A leucine on one strand of the target, a DUF3006 domain-containing protein from Bacillales, sits at the centre of this binding site, surrounded by valines and acidic residues. The binder is a nanobody of 126 residues. Every structure and binding outcome here is a computer model's prediction, and none is measured.

Target sequence: MNSNKYTLDRYEENVGVLLLKGDESQELLVDRDKLAGAKEGDILLVETDGSNEVLKVTVLEEETKVTKEKIEGLLEMLKNKKL

Starting nanobody, numbered sequentially rather than by an antibody scheme: QVQLQESGGGLVQPGGSLRLSCAASGFTFSSYSMYWVRQAPEKGLEWVSTIFPSGRSTYYKDSVKGRFTVSRDNAKNTLYLQMNSLKPEDAAQYYCAKTARQSQIVPLPPSFIKYRGQGTQVTVSS

The two are predicted to dock like this:
């Protein structure tokens, strides 16, 4: 059993595009139904078996919140710097 | 370069059987879900079956469940479709297919097909 963190980058129709955290060149396409109601930008823990089949997807709520707050803070700093 | 080559099509009577094969090369076959899709004259591509990387998880279009069996041999980089109890509505060009990236999606929307072979023709006639 393996687990990896992904960011849910976007939905395309009923397909979620997941980007491997730390290496966004590695994408995984997963049905929306398996993503537990996740929203774009959420950080997901994806558990796979030894054959790399997805077993479970969990939204990492606290890590998602921290990451969102960090990004919003950086955007606000950039906005003020341009003034 | 990804190469997919289908074979095993032919002419059968209704109720007959065929076994399709797809030889794969140019990618790590055992890491990818594989897909069977088909196209009848004047129709779009239609998803038929999905098999996940290990071969343990298989999925089928409702109209072929119980008649078709998808399998894979990861040591030989080969995908199979056993088709039993064939009906005239199954007549089509059959393609094995993959997405550009690793995927575990069911059914496969045609827009996600990046690679397919030349196809193999299945004809069902009385």
């Amino acid at each position: 059993m393996n687990s990896n963190k992904y960011t849910l980058d976007r939905y395309e129709e009923n397909v979620g595009v997941l980007l491997l955290k730390g290496d966004e060149s590695q994408e995984l396409l997963v049905d929306r139904d398996k993503l537990a109601g996740a929203k774009e930008g959420d950080i997901l823990l994806v558990e796979t078996d030894g054959s790399n089949e997805v077993l479970k997807v969990t939204v990492l709520e606290e890590e998602t919140k921290v990451t969102k707050e960090k990004i919003e803070g950086l955007l606000e700093m950039l906005k003020n710097k341009k003034l | 370069q990804v190469q997919l080559q289908e074979s095993g099509g032919g002419l059968v009577q209704p109720g007959g059987s065929l076994r399709l094969s797809c030889a794969a090369s140019g990618f790590t076959f055992s890491s990818y879900s594989m897909y069977w899709v088909r196209q009848a004259p004047e129709k779009g591509l239609e998803w038929v079956s999905t098999i996940f990387p290990s071969g343990r998880s298989t999925y089928y279009k409702d109209s072929v469940k119980g008649r078709f069996t998808v399998s894979r041999d990861n040591a030989k980089n080969t995908l199979y479709l056993q088709m039993n109890s064939l009906k005239p509505e199954d007549a089509a060009q059959y393609y094995c297919a993959k997405t550009a990236r690793q995927s575990q999606i069911v059914p496969l929307p045609p827009s996600f097909i990046k690679y397919r072979g030349q196809g193999t023709q299945v004809t069902v006639s009385s």

That leucine is target L29. The binder's CDR3 loop pairs with it backbone to backbone and gathers side chains around it, while CDR2 meets a target loop bearing D49 and E53. Each candidate adds substitutions to the parent, the best binder so far.

Binder S54 grazes target S51, and binder R101 lies against target E27 in a salt bridge. Is S54D+R101N likely to strengthen binding?

Prediction: No, it probably weakens it greatly, and the starting design remains the parent. No reliable pose emerges. A new negative charge beside an acidic loop may be unwelcome, but the two substitutions cannot be judged separately.

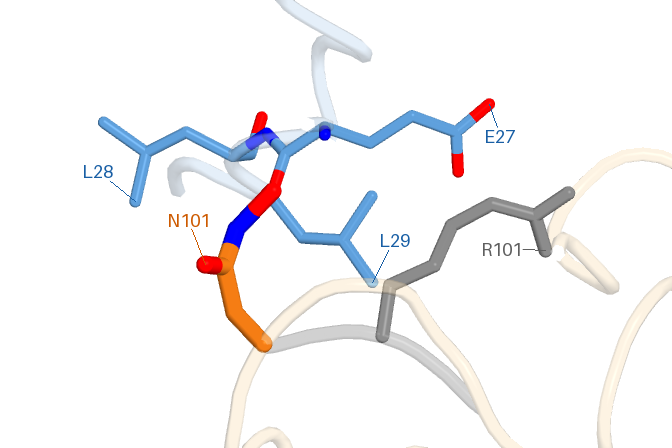
R101N is shown with the old side chain in gray, the new one in orange, and target E27, L28 and L29 in blue. These views use one predicted model apiece and draw its polar contacts as dashes; only those that persist from model to model count as bonds in the text.

Binder Q104 pairs with the backbone of target L29, hydrogen bonds to the backbone of target N52 and V54, and rests against E53 and V54. Binder S111 only brushes target E13. For binding, is Q104F+S111N an upgrade or a downgrade?

Prediction: A large downgrade. The model cannot place this candidate with confidence. Phenylalanine may be too bulky for the space, and its side chain cannot replace the hydrogen bonds of an amide, though S111N could contribute.

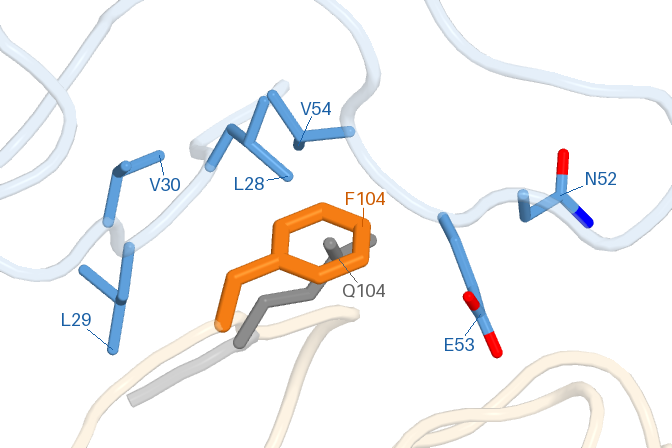
Q104F is shown between target L28 to V30 and N52 to V54.

Binder F52 leans on target E53, while binder Q102 pairs with the backbone of target L29 and hydrogen bonds to target N52. Is binding preserved, improved, or reduced following F52Y+Q102L?

Prediction: Improved, and this candidate becomes the parent. Y52 still leans on target E53, and L102 keeps the backbone pairing but gives up the bond to target N52. Binder P53 now packs against target E53, and the backbone of binder S54 bonds to it as S57 lets go. CDR2 may be seated better, though either substitution could be responsible.

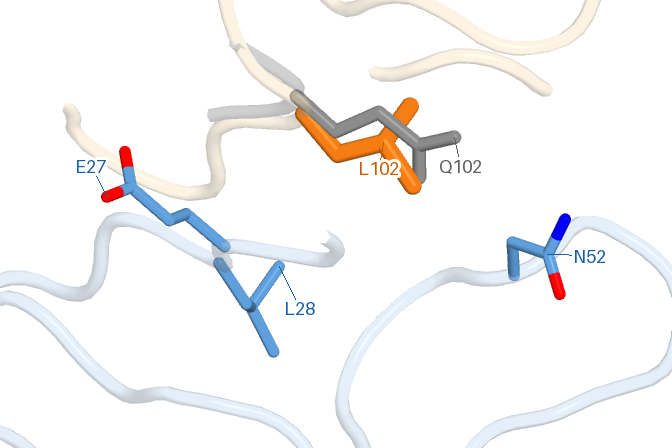
Q102L is shown beside target E27, L28 and N52.

Binder I105 nestles among target V15, L29, V30 and D31. Is I105Y likely to strengthen binding?

Prediction: No, it probably weakens it sharply. No dependable pose remains. This largely nonpolar patch seems to suit a compact, branched side chain better than a long ring with a polar tip.

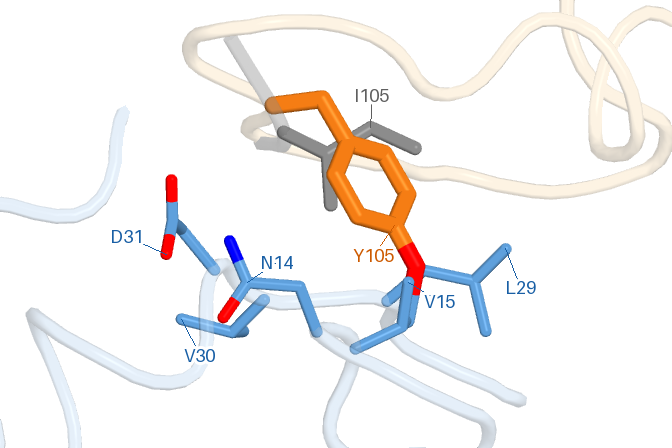
I105Y is shown among target V15, L29, V30 and D31.

Binder S31, in CDR1, skims target N52, and binder S57 skims target E53. Is S31N+S57T an upgrade or a downgrade?

Prediction: A large downgrade, with no trustworthy pose. Such faint contacts do not explain so great a loss.

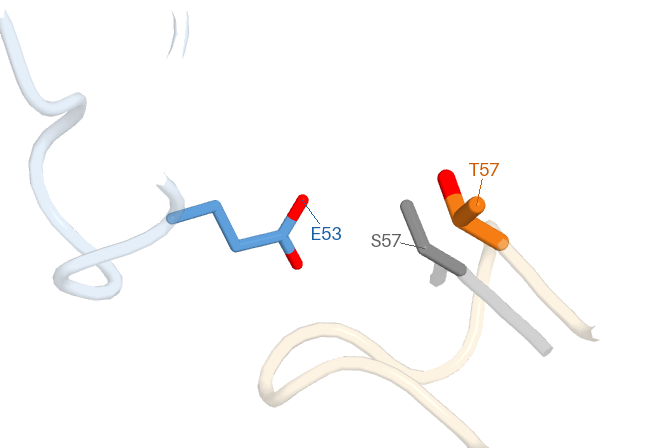
S57T is shown next to target E53.

Binder I105 and F112 both cover target V15 and L29, with F112 also reaching target E12. Is binding preserved, improved, or reduced following I105P+F112G?

Prediction: Greatly reduced. The model finds no convincing arrangement. Glycine removes the aromatic ring and proline constrains the backbone, so either could disturb the hydrophobic core of the interface.

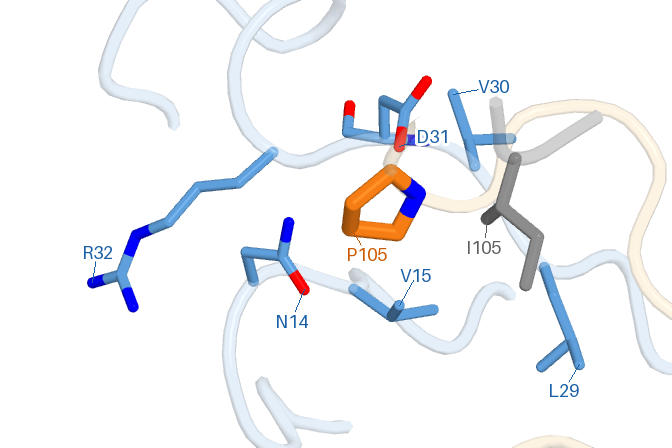
I105P is laid onto the parent's pose near target V15, L29, V30 and D31.

Binder S57 lies at the fringe of target E53, and binder S103 sits against target L29. Is S57N+S103W likely to strengthen binding?

Prediction: No, it probably weakens it severely. The pose becomes uncertain. Position 103 lies between binder residues that pair with the target's backbone, so tryptophan might pry the strands apart, although S57N may share the blame.

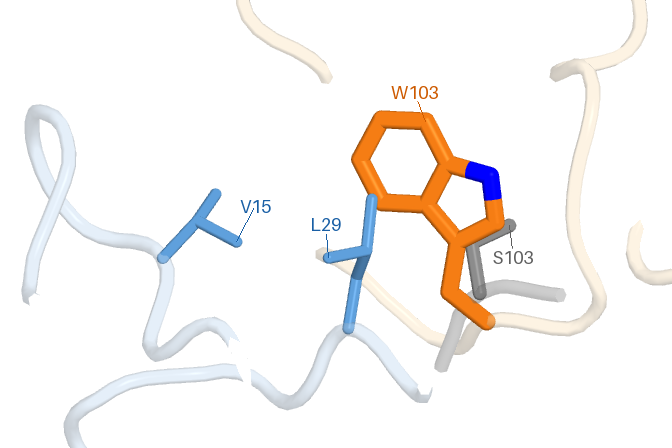
S103W is shown with target V15 and L29.

In the parent, binder Q104 pairs with the backbone of target L29 and rests on target V54. Is Q104N, which shortens the side chain by one carbon, an upgrade or a downgrade?

Prediction: A downgrade, so the parent stays. N104 keeps the pairing and bonds to the backbone of target V54, while binder L102, P107 and P109 gain contacts with target N52, N14 and E13, respectively. However, binder R101 loses its salt bridge to target E27, and I105 slips off target V30 and D31. The shorter amide seems to shift CDR3 at a cost to its neighbours.

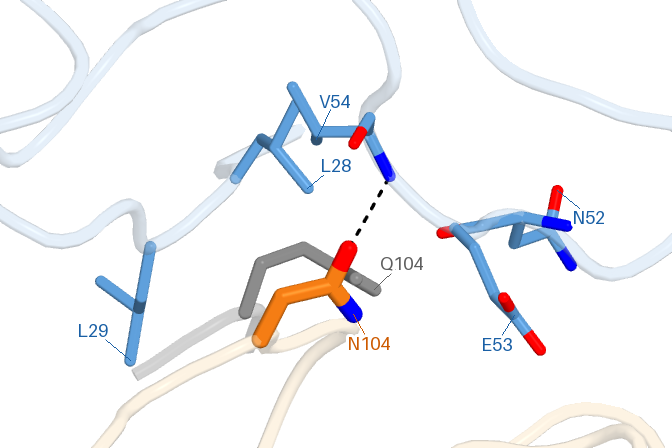
Q104N is shown with target L29, N52, E53 and V54.

Binder Y52 lies against target E53. Is binding preserved, improved, or reduced following Y52I?

Prediction: Greatly reduced, and no firm pose is found. Both phenylalanine and tyrosine are accommodated here, suggesting that a flat ring supports the glutamate, or the shape of CDR2, as a branched side chain cannot.

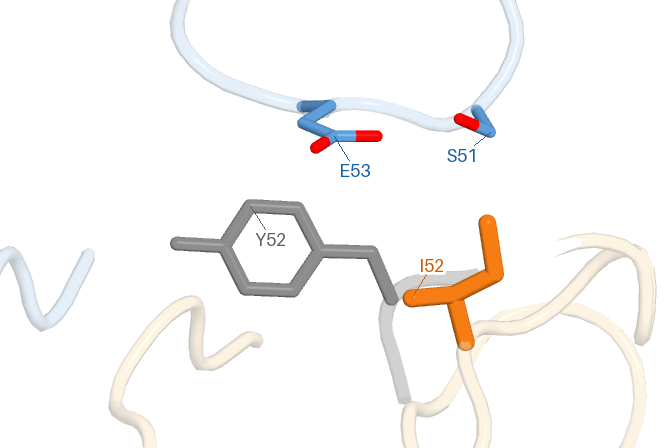
Y52I is shown beside target S51 and E53.

Binder R56 forms a salt bridge with target D49, and binder P109 touches target V15. Is R56Y+P109L likely to strengthen binding?

Prediction: No, it probably weakens it a great deal. The model cannot settle on a placement. Losing the charge pair, losing proline's stiffness in CDR3, or both could account for this.

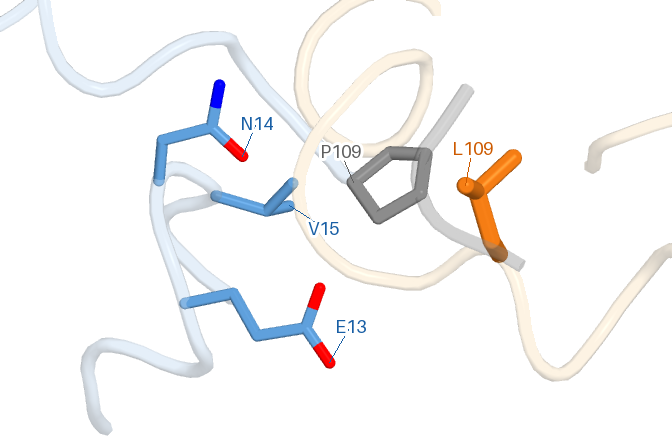
P109L is laid onto the parent's pose near target E13, N14 and V15.

Binder Q104 spans target L29 and V54, and binder I105 covers target V15 and L29 to D31. Is Q104Y+I105P an upgrade or a downgrade?

Prediction: A large downgrade, leaving no credible pose. A bulky ring followed by proline, which has no backbone NH, probably fits poorly in a segment that pairs with a strand. Their separate effects are unknown.

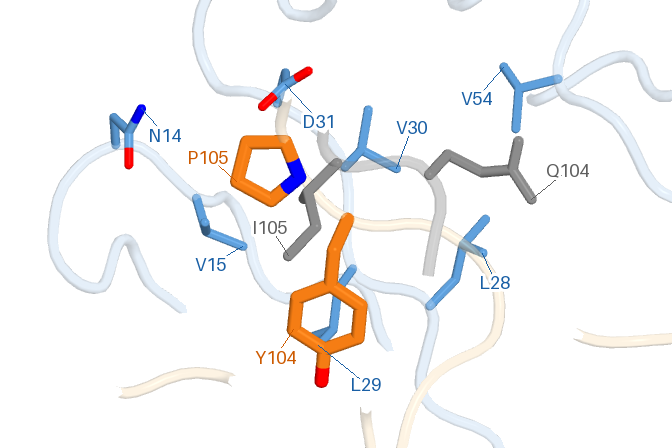
Q104Y+I105P is laid onto the parent's pose near target V15, L28 to D31, and V54.

Binder G55 just reaches target E53, while binder R56 pairs its charge with target D49. Is binding preserved, improved, or reduced following G55D+R56H?

Prediction: Reduced. Neither new residue holds a lasting contact. Binder S57 regains its bond to target E53, but binder P53 loses its packing there. Histidine is shorter than arginine and mostly neutral, and aspartate is negative, so the pair plausibly suits this acidic loop less well.

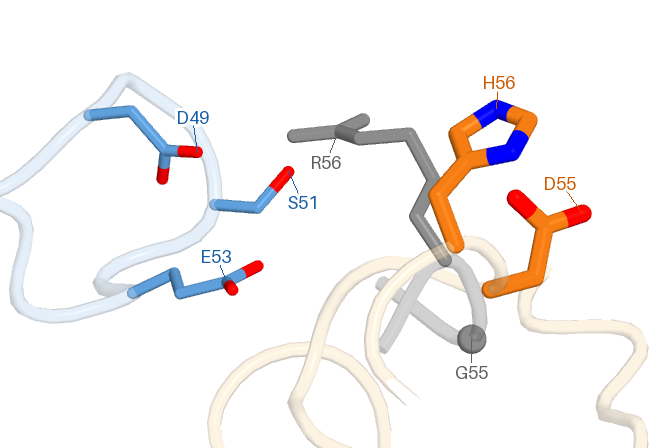
G55D+R56H is shown with target D49, S51 and E53.

Binder I105 presents a purely hydrocarbon side chain to target V15, L29, V30 and D31. Is I105H likely to strengthen binding?

Prediction: No, it probably weakens it drastically. As with tyrosine, no reliable pose results, which supports the idea that this patch disfavors rings carrying polar atoms.

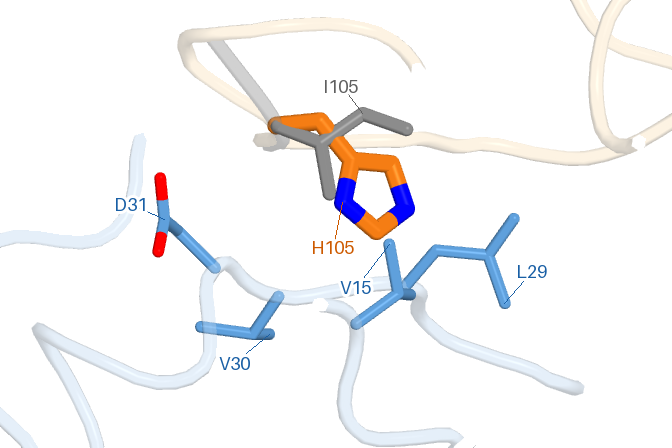
I105H is shown among target V15, L29, V30 and D31.

Binder S103 tucks against target L29. Is S103I an upgrade or a downgrade?

Prediction: A large downgrade, and the placement is unresolved. Adding a hydrophobic group beside leucine sounds attractive, but both this candidate and the one carrying tryptophan suggest there is room only for something small.

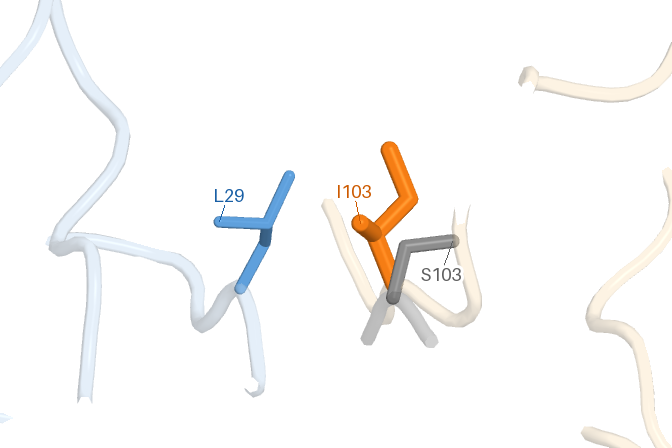
S103I is shown against target L29.

Binder S54 hydrogen bonds to target E53 through both backbone and side chain, and binder Q104 contacts target L29 and V54. Is binding preserved, improved, or reduced following S54M+Q104K?

Prediction: Greatly reduced, with no dependable pose. Methionine lacks serine's hydroxyl, and lysine puts a charge where a neutral amide sat. Either change may spoil a close polar fit.

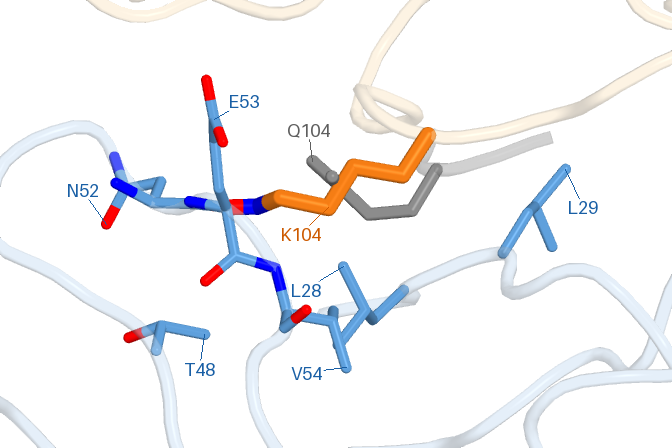
Q104K is shown near target L29, T48 and N52 to V54.

Binder R101 lies on target E27 and L29, forming a salt bridge with E27 while close to the like charge of target R10. Binder Q104 contacts target L29 and V54. Is R101G+Q104N likely to strengthen binding?

Prediction: Yes, likely, and this candidate becomes the parent. G101 hardly meets target E27, while N104 keeps the strand pairing and bonds to the backbone of target V54. Binder S31 and L102 gain contacts with target N52, and F112 reaches target V17, though binder S111 loses a bond to target E13. Since Q104N alone is unfavorable, R101G makes the difference in this pairing. Glycine may relieve repulsion from target R10 or let the loop adjust to the shorter amide.

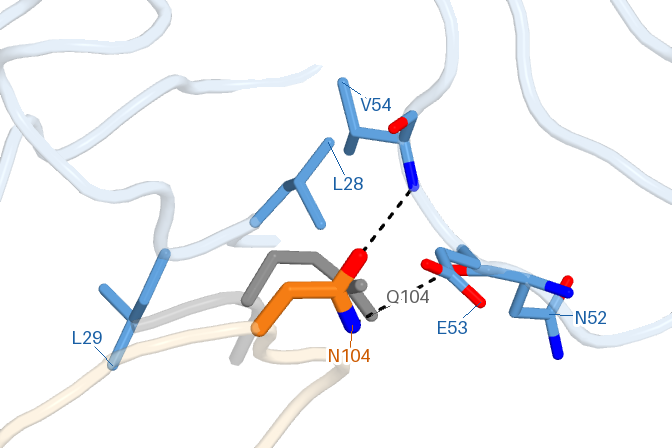
Q104N is shown beside target L28, L29 and N52 to V54.

Binder P53 now rests on target S51, and binder F112 covers target E12, V15, V17 and L29. Is P53Q+F112W an upgrade or a downgrade?

Prediction: A downgrade. W112 covers the same residues, and Q53 adds packing on target E53 and a bond to the backbone of target N52. Yet binder S31 loses its bond to target N52, and N104 its bond to target V54. The larger side chains may nudge these neighbours out of place.

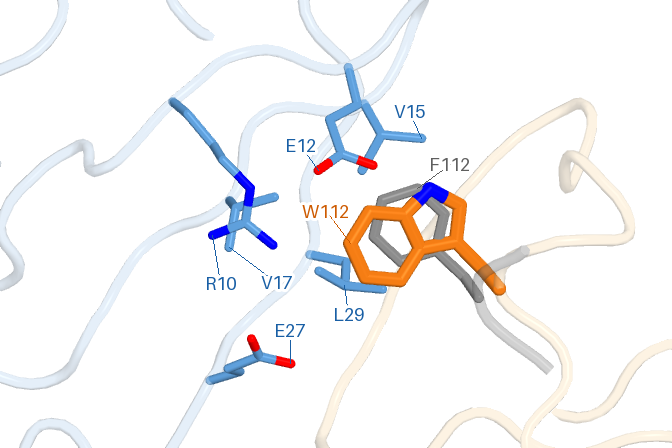
F112W is shown over target E12, V15, V17 and L29.

The backbone of binder P107 hydrogen bonds to target N14. Is binding preserved, improved, or reduced following P107E?

Prediction: Improved, making this candidate the parent. E107 has no persistent contact with the target, while binder N104 gains packing against target E53. The contacts explain little here, although replacing proline may let CDR3 relax.

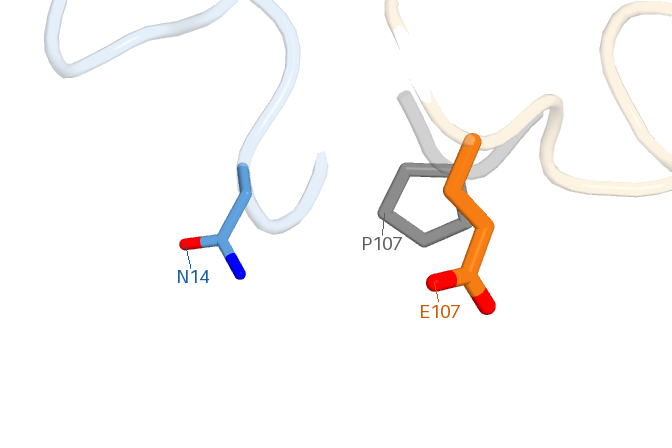
P107E is shown near target N14.

Binder G101 grazes target E27. Binder L102 pairs with the backbone of target E27 and L29 and leans on target N52. Is G101R+L102Q, which restores both starting residues, likely to strengthen binding?

Prediction: No, it probably weakens it greatly, and the parent stands. R101 packs against target E27 and bonds to the backbone of target S25, but forms no salt bridge. Q102 keeps only the pairing with target L29, and binder F112 loses target V17. The shortened strand pairing may explain the loss, though neither substitution is tested alone.

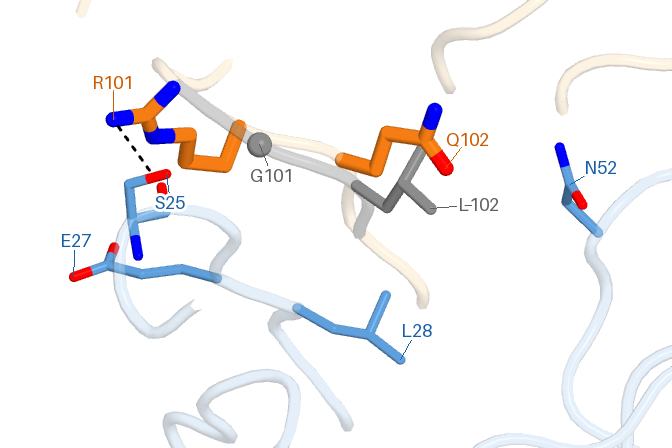
G101R+L102Q is shown with target S25, E27, L28 and N52.

The best design overall carries F52Y+R101G+Q102L+Q104N+P107E. Its interface is modelled with confidence, and it is predicted to bind far better than the starting nanobody.

Final sequence: QVQLQESGGGLVQPGGSLRLSCAASGFTFSSYSMYWVRQAPEKGLEWVSTIYPSGRSTYYKDSVKGRFTVSRDNAKNTLYLQMNSLKPEDAAQYYCAKTAGLSNIVELPPSFIKYRGQGTQVTVSS

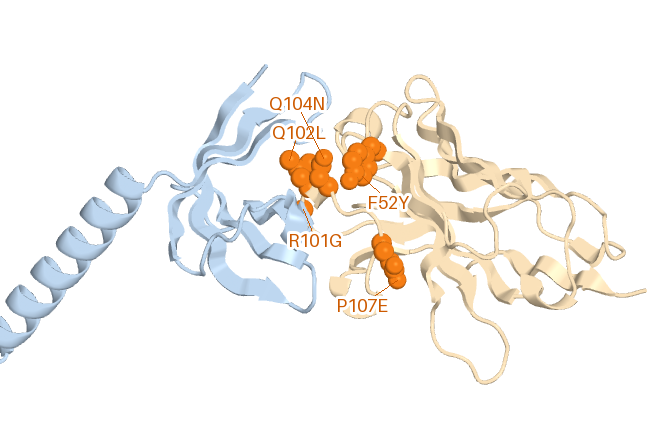
The whole final complex is shown with the target in pale blue, the binder in pale orange, and side chains that differ from the start as orange spheres.

Against this target, the predictions favor a CDR3 that pairs its backbone with target E27, L29 and D31 through binder positions 102 and 104. The preferred segment has glycine at 101, leucine at 102, a small serine at 103 and a neutral amide at 104, where asparagine is favored alongside G101 but not R101. Binder I105 and F112 supply branched and aromatic cover for target V15 and L29, assisted by T99 and P109. Glutamate is preferred to proline at 107, apparently for indirect reasons.

In CDR2, the predictions favor an aromatic ring at binder position 52, with P53 and the hydroxyl of S54 also meeting target E53, and a positive R56 facing target D49. They disfavor bulk at binder position 103, polar rings at 105 and isoleucine at 52. Less certainly, because these come only in paired substitutions, they also argue against aromatic residues or lysine at 104, proline at 105, glycine or tryptophan at 112, and new acidic residues in CDR2 beside the target's acidic loop.